# Side-chain swaps in a minibinder against an HRDC domain-containing protein

Target, an HRDC domain-containing protein from Mucilaginibacter: KALNARPNEEFFQLLLVWREARAAENGVMPNMLLSEQTAATIAEKLPGTLKALSGIKGVGAQKANQHGPELIAMIRVYQQELLGIDTEQGSLF

Starting minibinder: SEEEREEAEENIEEVSELYEDMKRLAMGLPREAALLFKDQVKLVRILLNAAKLYFSQGDYTAVKGATKRARQVIADFLKGHAEVVAALN

Structure prediction before any mutation:
Amino acid sequence: KALNARPNEEFFQLLLVWREARAAENGVMPNMLLSEQTAATIAEKLPGTLKALSGIKGVGAQKANQHGPELIAMIRVYQQELLGIDTEQGSLF
Amino acid sequence: SEEEREEAEENIEEVSELYEDMKRLAMGLPREAALLFKDQVKLVRILLNAAKLYFSQGDYTAVKGATKRARQVIADFLKGHAEVVAALN
Repeated sequence: KALNARPNEEFFQLLLVWREARAAENGVMPNMLLSEQTAATIAEKLPGTLKALSGIKGVGAQKANQHGPELIAMIRVYQQELLGIDTEQGSLF
Repeated sequence: SEEEREEAEENIEEVSELYEDMKRLAMGLPREAALLFKDQVKLVRILLNAAKLYFSQGDYTAVKGATKRARQVIADFLKGHAEVVAALN
């Protein structure tokens, strides 16, 4: 309920788009793949390792093993792009 | 293998071209409509850059996965873009 601006709101939205695409591929509902609450925690913490990711409630070892390498890579790229985006004004893309 | 490497490289090239087309299509919309696709465009860029990282590491299976996800997001974008264009008439 306390919907605050989280420091990585943009990544949270990216996770939602990602889970839609991955869920469609797997034939499951997006929230069964990754709940919104779990996605928010991932965006808040930006885990850099599979161990850190698997420690987040809602992920566990099986999801970390299955999706973790891609999530970690996405987080790394996102953090690198944040540095570049912070220097660009008015760029939409 | 060399076959896997060539396939991964081709996937990255193809997704790169689709990504540039995606950006062009999104930028062709009025600003408010283009913003509807901001997150999809950014996710494709992130997945493409992740694929390039995997490629540099020789992990061609991971390249295949990342480019597959990027293609899916682009396909979803093309559907949404067509709907927005139709609505703007």

All structures and outcomes here were computed from models of the binding interface, and none was measured.

Step 1. With isoleucine in place of Gln72, the binder was predicted to outperform its parent (the best design so far, here the starting one). On the binder's third helix, glutamine had rested against the target's Ala21. Isoleucine kept that contact and also lay against the target's Glu25. A nonpolar side chain probably suited the alanine methyl and the carbon stem of the glutamate. The swap was kept.

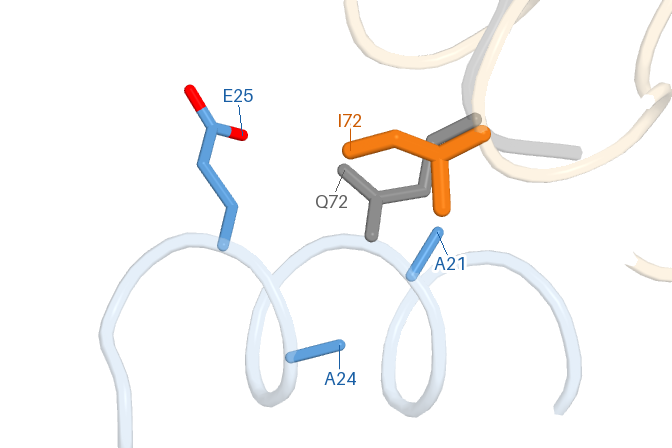
Isoleucine in place of Gln72 near the target's Ala21, Ala24 and Glu25, with the old side chain gray, the new one orange and target residues blue. Only one of the repeated predictions is pictured each time, with dashes for its possible hydrogen bonds; the description keeps to bonds found in a majority of the models.

Step 2. The pairing of methionine in place of Gln40 and serine in place of Asn49 ranked below the parent in predicted binding. Both sat on the binder's second helix. Position 40 only grazed the target's Val17 with either side chain, and serine retained asparagine's contact with the target's Val77 and hydrogen bond to its Glu81. The contacts did not explain the decline, and both swaps were dropped.

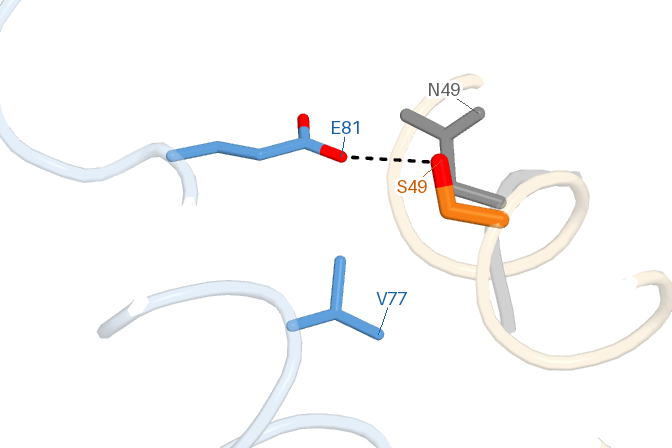
Serine in place of Asn49, with the target's Val77 and Glu81.

Step 3. Isoleucine in place of Leu43, together with phenylalanine in place of Ala50, made predicted binding far weaker. The binder settled into a different pose. Position 43 left the target's Val17 and Trp18 for its Glu10, while position 50 left Ala73 for Leu14, Met74, Val77 and Tyr78. The ring may have been too large for the space alanine occupied, although the two swaps were not separated. Neither was kept.

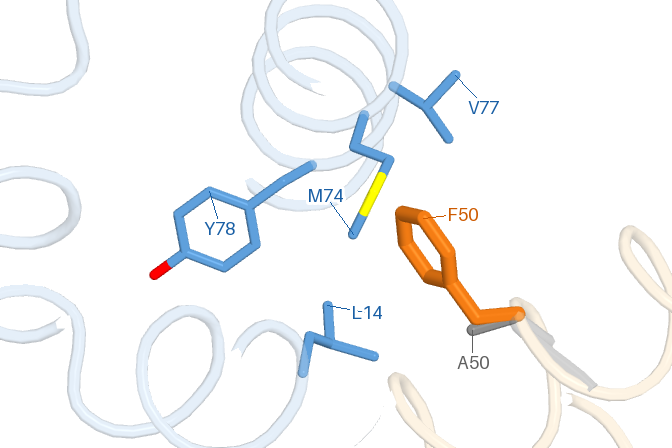
Phenylalanine in place of Ala50, with the target's Leu14, Met74, Val77 and Tyr78 and the old binder laid onto the new pose.

Step 4. The variant with leucine in place of Val41 and methionine in place of Ile72 was expected to bind far less avidly than the parent. Val41 had touched the target's terminal Phe93, and Ile72 its Ala21 and Glu25. The variant could not be placed reliably on the target, so there were no new contacts to show which swap was responsible. The parent stayed.

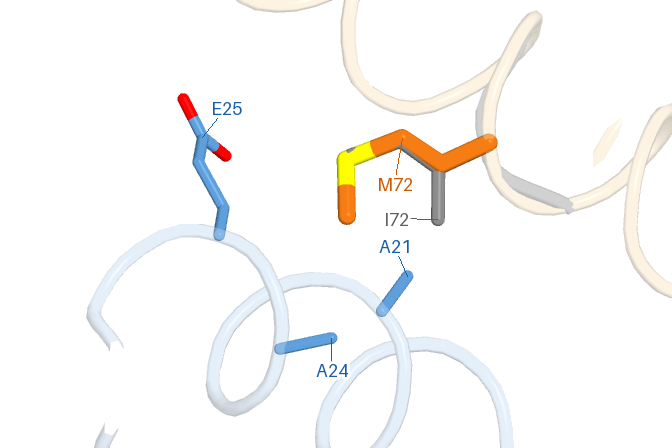
Methionine in place of Ile72, laid onto the earlier design's pose, with the target's Ala21, Ala24 and Glu25.

Step 5. Once glutamate was introduced in place of Arg45 and leucine in place of Ile72, the design became a much weaker binder in the model. Arginine's salt bridge to the target's Glu81 gave way to two neighbouring negative charges, and the binder's Lys42 switched its salt bridge from the target's Glu10 to Glu81. Leu72 touched the target's Glu25 but no longer Ala21. Repulsion was a plausible cause, though leucine may have contributed. Both swaps were discarded.

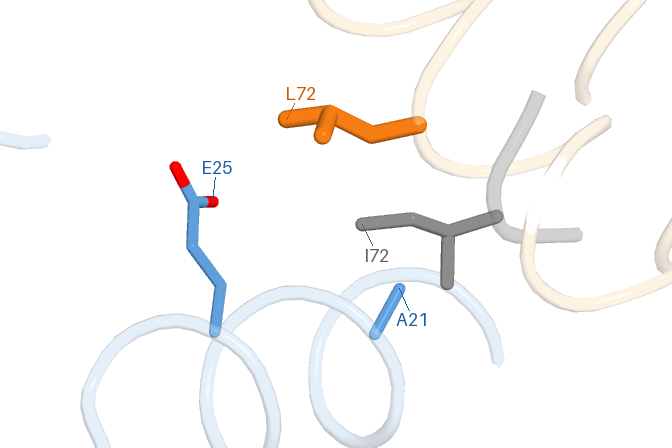
Leucine in place of Ile72, with the target's Ala21 and Glu25.

Step 6. With lysine in place of Arg69, the parent remained by far the better predicted binder. From the third helix, arginine had formed salt bridges with the target's Glu25 and Glu70 while lying against its like-charged Arg22. The lysine variant had no dependable pose, which left the cause unclear. Preserving the positive charge was evidently not enough, and arginine stayed.

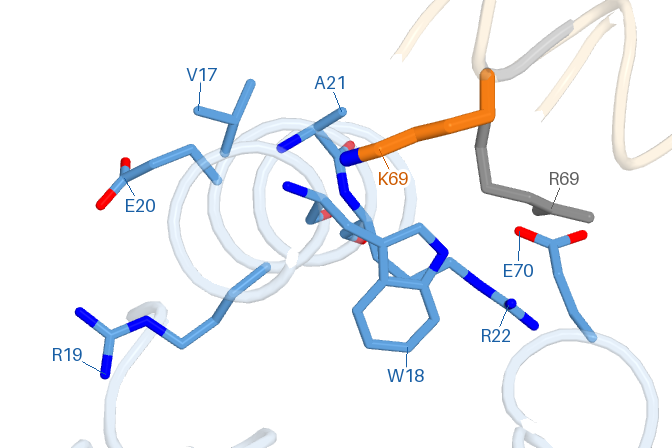
Lysine in place of Arg69, laid onto the earlier design's pose, with target residues including Trp18, Ala21, Arg22 and Glu70.

Step 7. Tyrosine in place of Leu47 stood far below the parent in predicted binding. Leucine, midway along the second helix, had fitted against the target's Glu70 and Met74. With tyrosine the model found no convincing arrangement of the complex. A larger, rigid ring with a polar tip may not have fitted this central site. Leucine was retained.

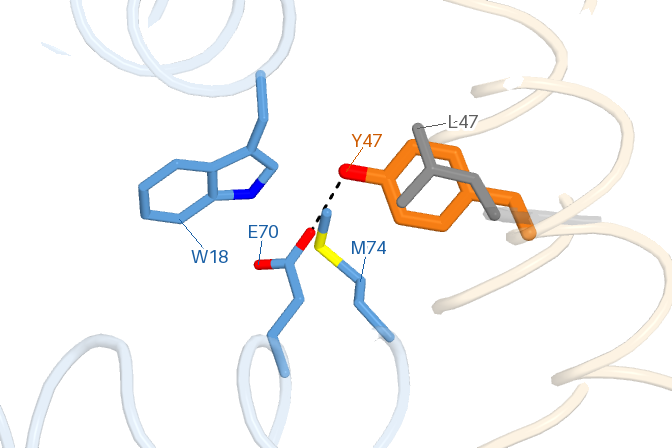
Tyrosine in place of Leu47, with the target's Trp18, Glu70 and Met74.

Step 8. Arginine in place of Lys23, along with alanine in place of Ser56, made predicted binding stronger. Neither original residue had held a steady contact with the target. Arg23, on the first helix, now just brushed the target's Phe93, while Ala56 still made no lasting contact. Alanine favors helices more than serine does and may have steadied the second helix, but the contacts explained little and neither swap could be credited alone. Both were carried forward.

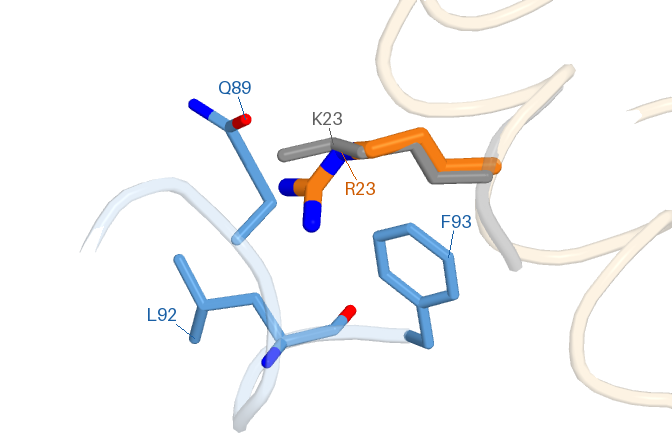
Arginine in place of Lys23, with the target's Gln89, Leu92 and Phe93.

Step 9. The variant with glutamate in place of Gln40 and lysine in place of Tyr54 was predicted to bind much less avidly than the parent. Gln40 had scarcely reached the target's Val17. Tyr54 had lain against the target's Ala73 and hydrogen-bonded to the backbone of its Pro69 and Glu70. No trustworthy pose emerged. Either new charge might have been poorly tolerated beside nonpolar target residues, and both were dropped.

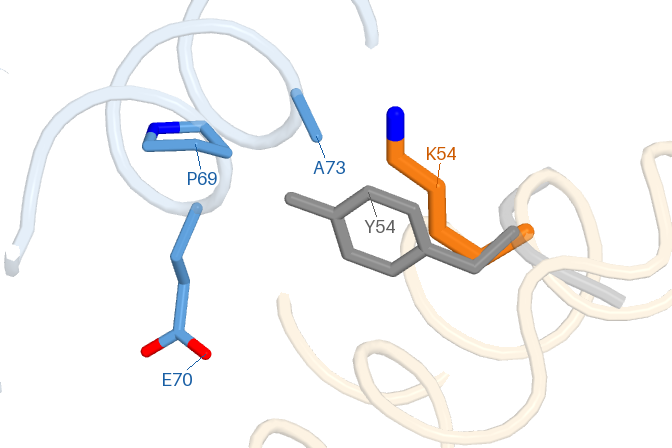
Lysine in place of Tyr54, laid onto the earlier design's pose, with the target's Pro69, Glu70 and Ala73.

Step 10. Once leucine went in place of Tyr54, the design became a tighter binder in the prediction. Leucine gave up the hydrogen bonds to the target's backbone and nestled against its Pro69 and Ala73. Nearby, the binder's Ala50, Leu53 and Ala66 gained contacts with the target's Met74, Arg76 and Glu70, respectively. The smaller nonpolar side chain probably let the helices sit more snugly, outweighing the lost bonds. This variant became the parent.

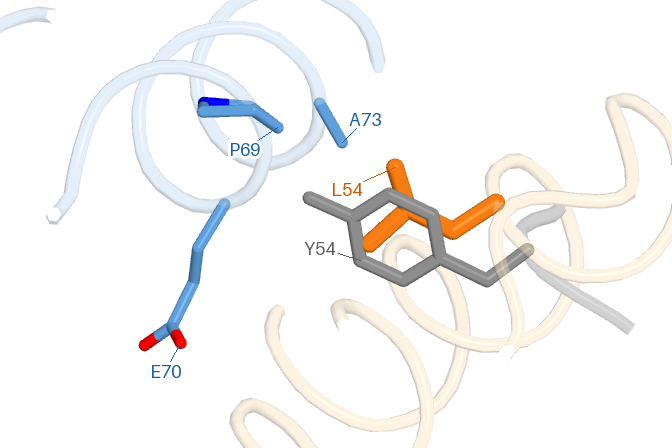
Leucine in place of Tyr54, with the target's Pro69, Glu70 and Ala73.

Step 11. With alanine in place of Leu54 and serine in place of Lys68, the binder roughly matched the parent in predicted binding. Alanine lost hold of the target's Pro69 and Ala73, and the neighbouring contacts gained in step 10 disappeared. Serine made a hydrogen bond to the target's Glu25 where lysine had made a salt bridge. The binder's Ala26, Met27 and Ala34 picked up the target's Phe93, which may have offset the losses. The parent was unchanged.

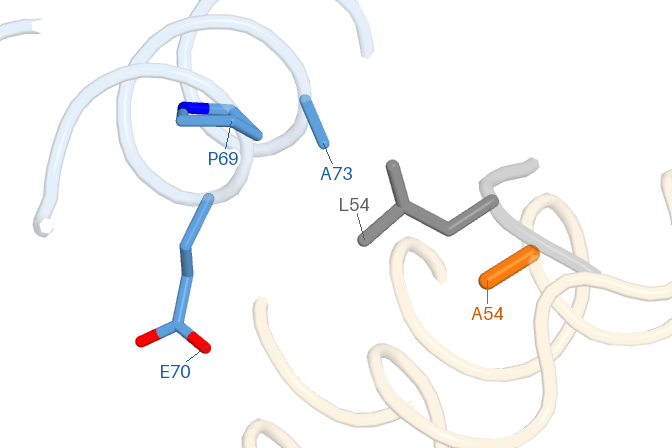
Alanine in place of Leu54, with the target's Pro69, Glu70 and Ala73.

Step 12. Tryptophan in place of Gln57 underperformed the parent in computed binding. Glutamine, near the end of the second helix, had only skimmed the target's Arg76, whereas tryptophan lay against it. Aromatic rings often pair well with arginine, so the added contact did not account for the result. The swap was not kept.

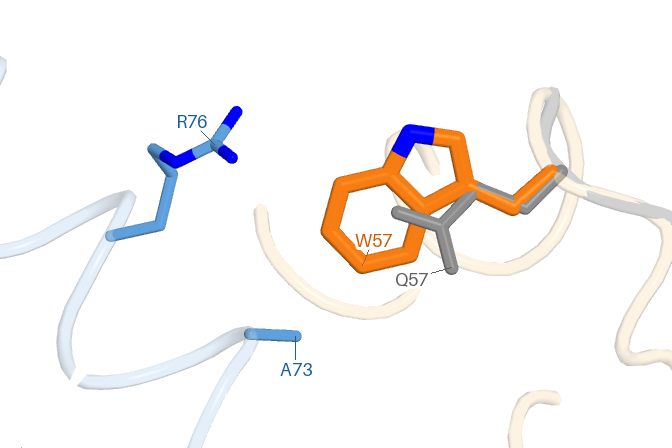
Tryptophan in place of Gln57, with the target's Ala73 and Arg76.

Step 13. Glutamate in place of Ala66 made predicted binding far weaker. Alanine, on the third helix, had sat against the target's Glu70. Glutamate still touched that residue but brought a like charge close to it, and the binder's Leu47 lost its own contact with Glu70. Repulsion and added bulk were the likely causes. Alanine stayed.

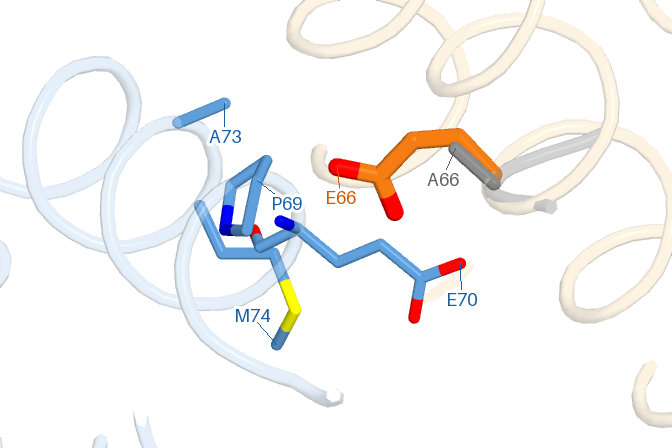
Glutamate in place of Ala66, with the target's Pro69, Glu70, Ala73 and Met74.

Step 14. The variant with methionine in place of Ile72 was expected to bind about as well as the parent. Methionine covered the target's Ala21 and Glu25 as isoleucine had, so either nonpolar chain seemed adequate. This pointed toward Leu41 as the difficulty in step 4, although the parent had changed since then. Isoleucine was retained.

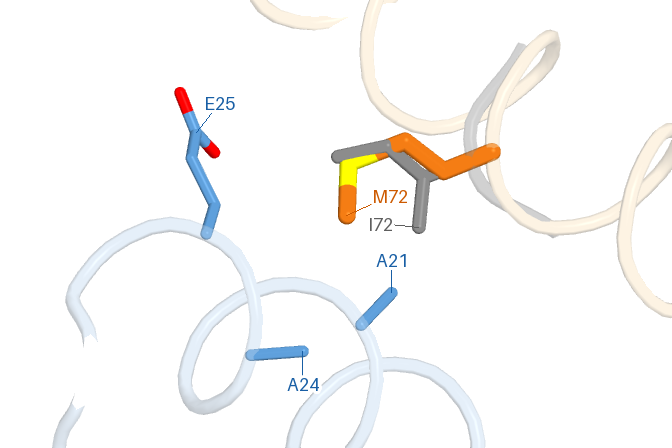
Methionine in place of Ile72, with the target's Ala21, Ala24 and Glu25.

Step 15. Once glycine was put in place of Ala62 and valine in place of Ile72, predicted binding was neither tighter nor weaker. Glycine gave up alanine's faint touch on the target's Pro69, and valine still reached its Ala21 and Glu25. The binder's Leu54 and Ala66 slipped off the target's Pro69 and Glu70, respectively, at no evident net cost. Neither swap was adopted.

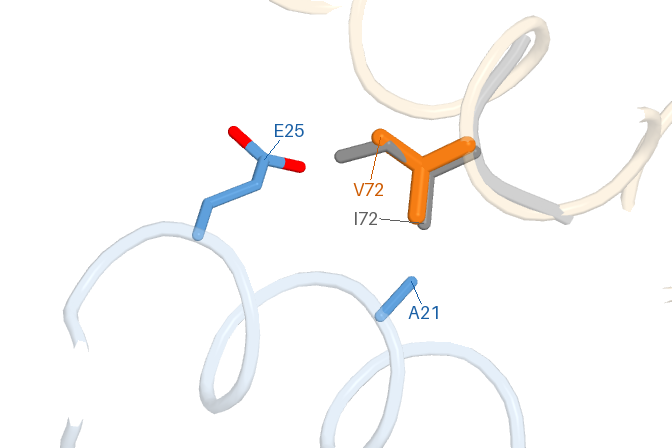
Valine in place of Ile72, with the target's Ala21 and Glu25.

Step 16. With lysine in place of Arg45, the binder was modelled as about equal to the parent. The salt bridge to the target's Glu81 faded to a marginal contact, while the binder's Ala26, Met27 and Val41 gained contact with the target's Phe93. The bridge thus appeared dispensable, suggesting that any harm from Glu45 in step 5 came more from its negative charge. Arginine stayed.

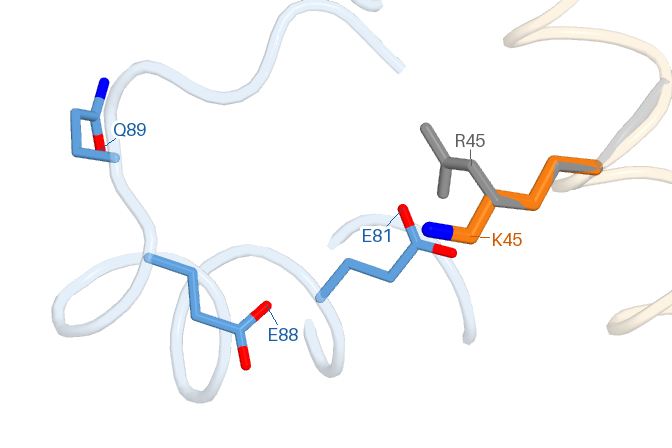
Lysine in place of Arg45, with the target's Glu81, Glu88 and Gln89.

Step 17. Leucine in place of Arg69 ranked above the parent in predicted binding. The salt bridges to the target's Glu25 and Glu70 were lost, but so was the positive charge beside its Arg22. Leucine settled against the target's Trp18, Ala21 and Arg22, and the backbone of the binder's Gly65 gained a hydrogen bond to Arg22. The binder's Ile72 let go of Ala21. Nonpolar packing and relief from repulsion probably outweighed the bridges, whereas lysine in step 6 had kept the charge. The swap was carried forward.

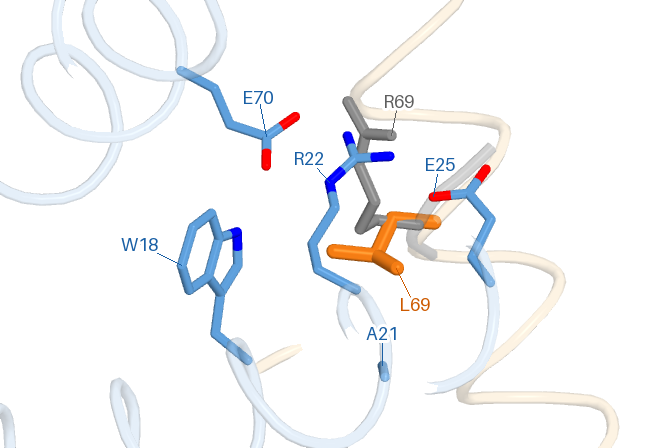
Leucine in place of Arg69, with the target's Trp18, Ala21, Arg22, Glu25 and Glu70.

Step 18. Aspartate in place of Gly65, combined with phenylalanine in place of His81, made little difference to predicted binding. Position 65 kept its backbone hydrogen bond to the target's Arg22, and the binder's position 81 had no steady target contact with either side chain. A hydrogen bond from the backbone of the binder's Ala66 to the target's Glu70 was lost. The parent stayed.

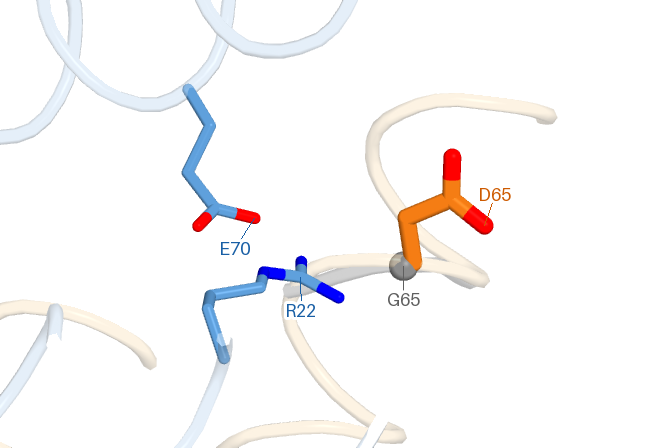
Aspartate in place of Gly65, with the target's Arg22 and Glu70.

Step 19. The variant with only aspartate in place of Gly65 was predicted to bind about as avidly as the parent. Again the backbone bond to the target's Arg22 persisted and the one from the binder's Ala66 to the target's Glu70 disappeared. Aspartate formed no salt bridge with Arg22, which may be why its opposite charge brought no gain. Glycine was retained.

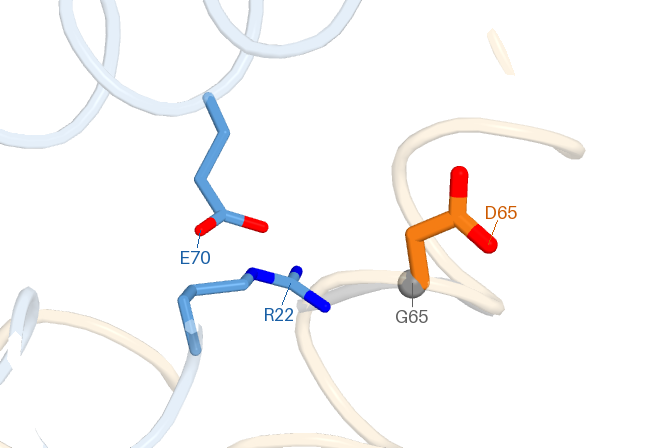
Aspartate in place of Gly65 as a single swap, with the target's Arg22 and Glu70.

The best design overall came from step 17 and carried Arg23, Leu54, Ala56, Leu69 and Ile72. It was predicted to bind far better than the starting design, with a confidently modelled interface.

Final minibinder: SEEEREEAEENIEEVSELYEDMRRLAMGLPREAALLFKDQVKLVRILLNAAKLLFAQGDYTAVKGATKLARIVIADFLKGHAEVVAALN

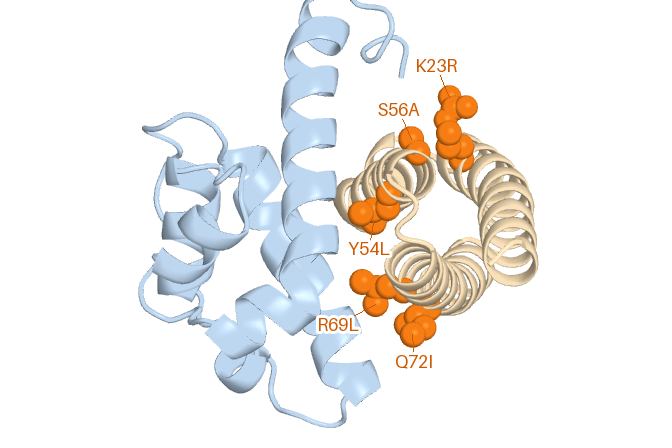
The final complex, with the target pale blue, the binder pale orange and the side chains that differ from the start as orange spheres.

The predictions favored a largely nonpolar face on the binder's second and third helices. On the second, Leu43 met the target's Val17 and Trp18, while Ile46, Leu47, Ala50, Leu53 and Leu54 covered the target helix running from Pro69 to Val77. Leucine was preferred to tyrosine at 54. On the third, position 69 favored leucine against the target's Trp18, Ala21 and Arg22, even at the cost of salt bridges. Position 72 favored isoleucine over glutamine and tolerated methionine or, in a paired swap, valine.

Around this core, the binder's Lys42, Arg45 and Lys68 paired with the target's Glu10, Glu81 and Glu25, respectively, though the last two bridges could be lost in variants that scored about the same. The backbones of the binder's Gly65 and Ala66 bonded to the target's Arg22 and Glu70. Contacts with the target's terminal Phe93 came and went without tracking the outcome.

The models disfavored glutamate at binder position 66, lysine at 69, tyrosine at 47 and tryptophan at 57. Glutamate at 45, phenylalanine at 50, lysine at 54 and leucine at 41 were also suspect, but each appeared only alongside another swap. Overall, the predictions favored modestly sized aliphatic side chains in the core, with no added aromatic bulk and no like charges facing the target's.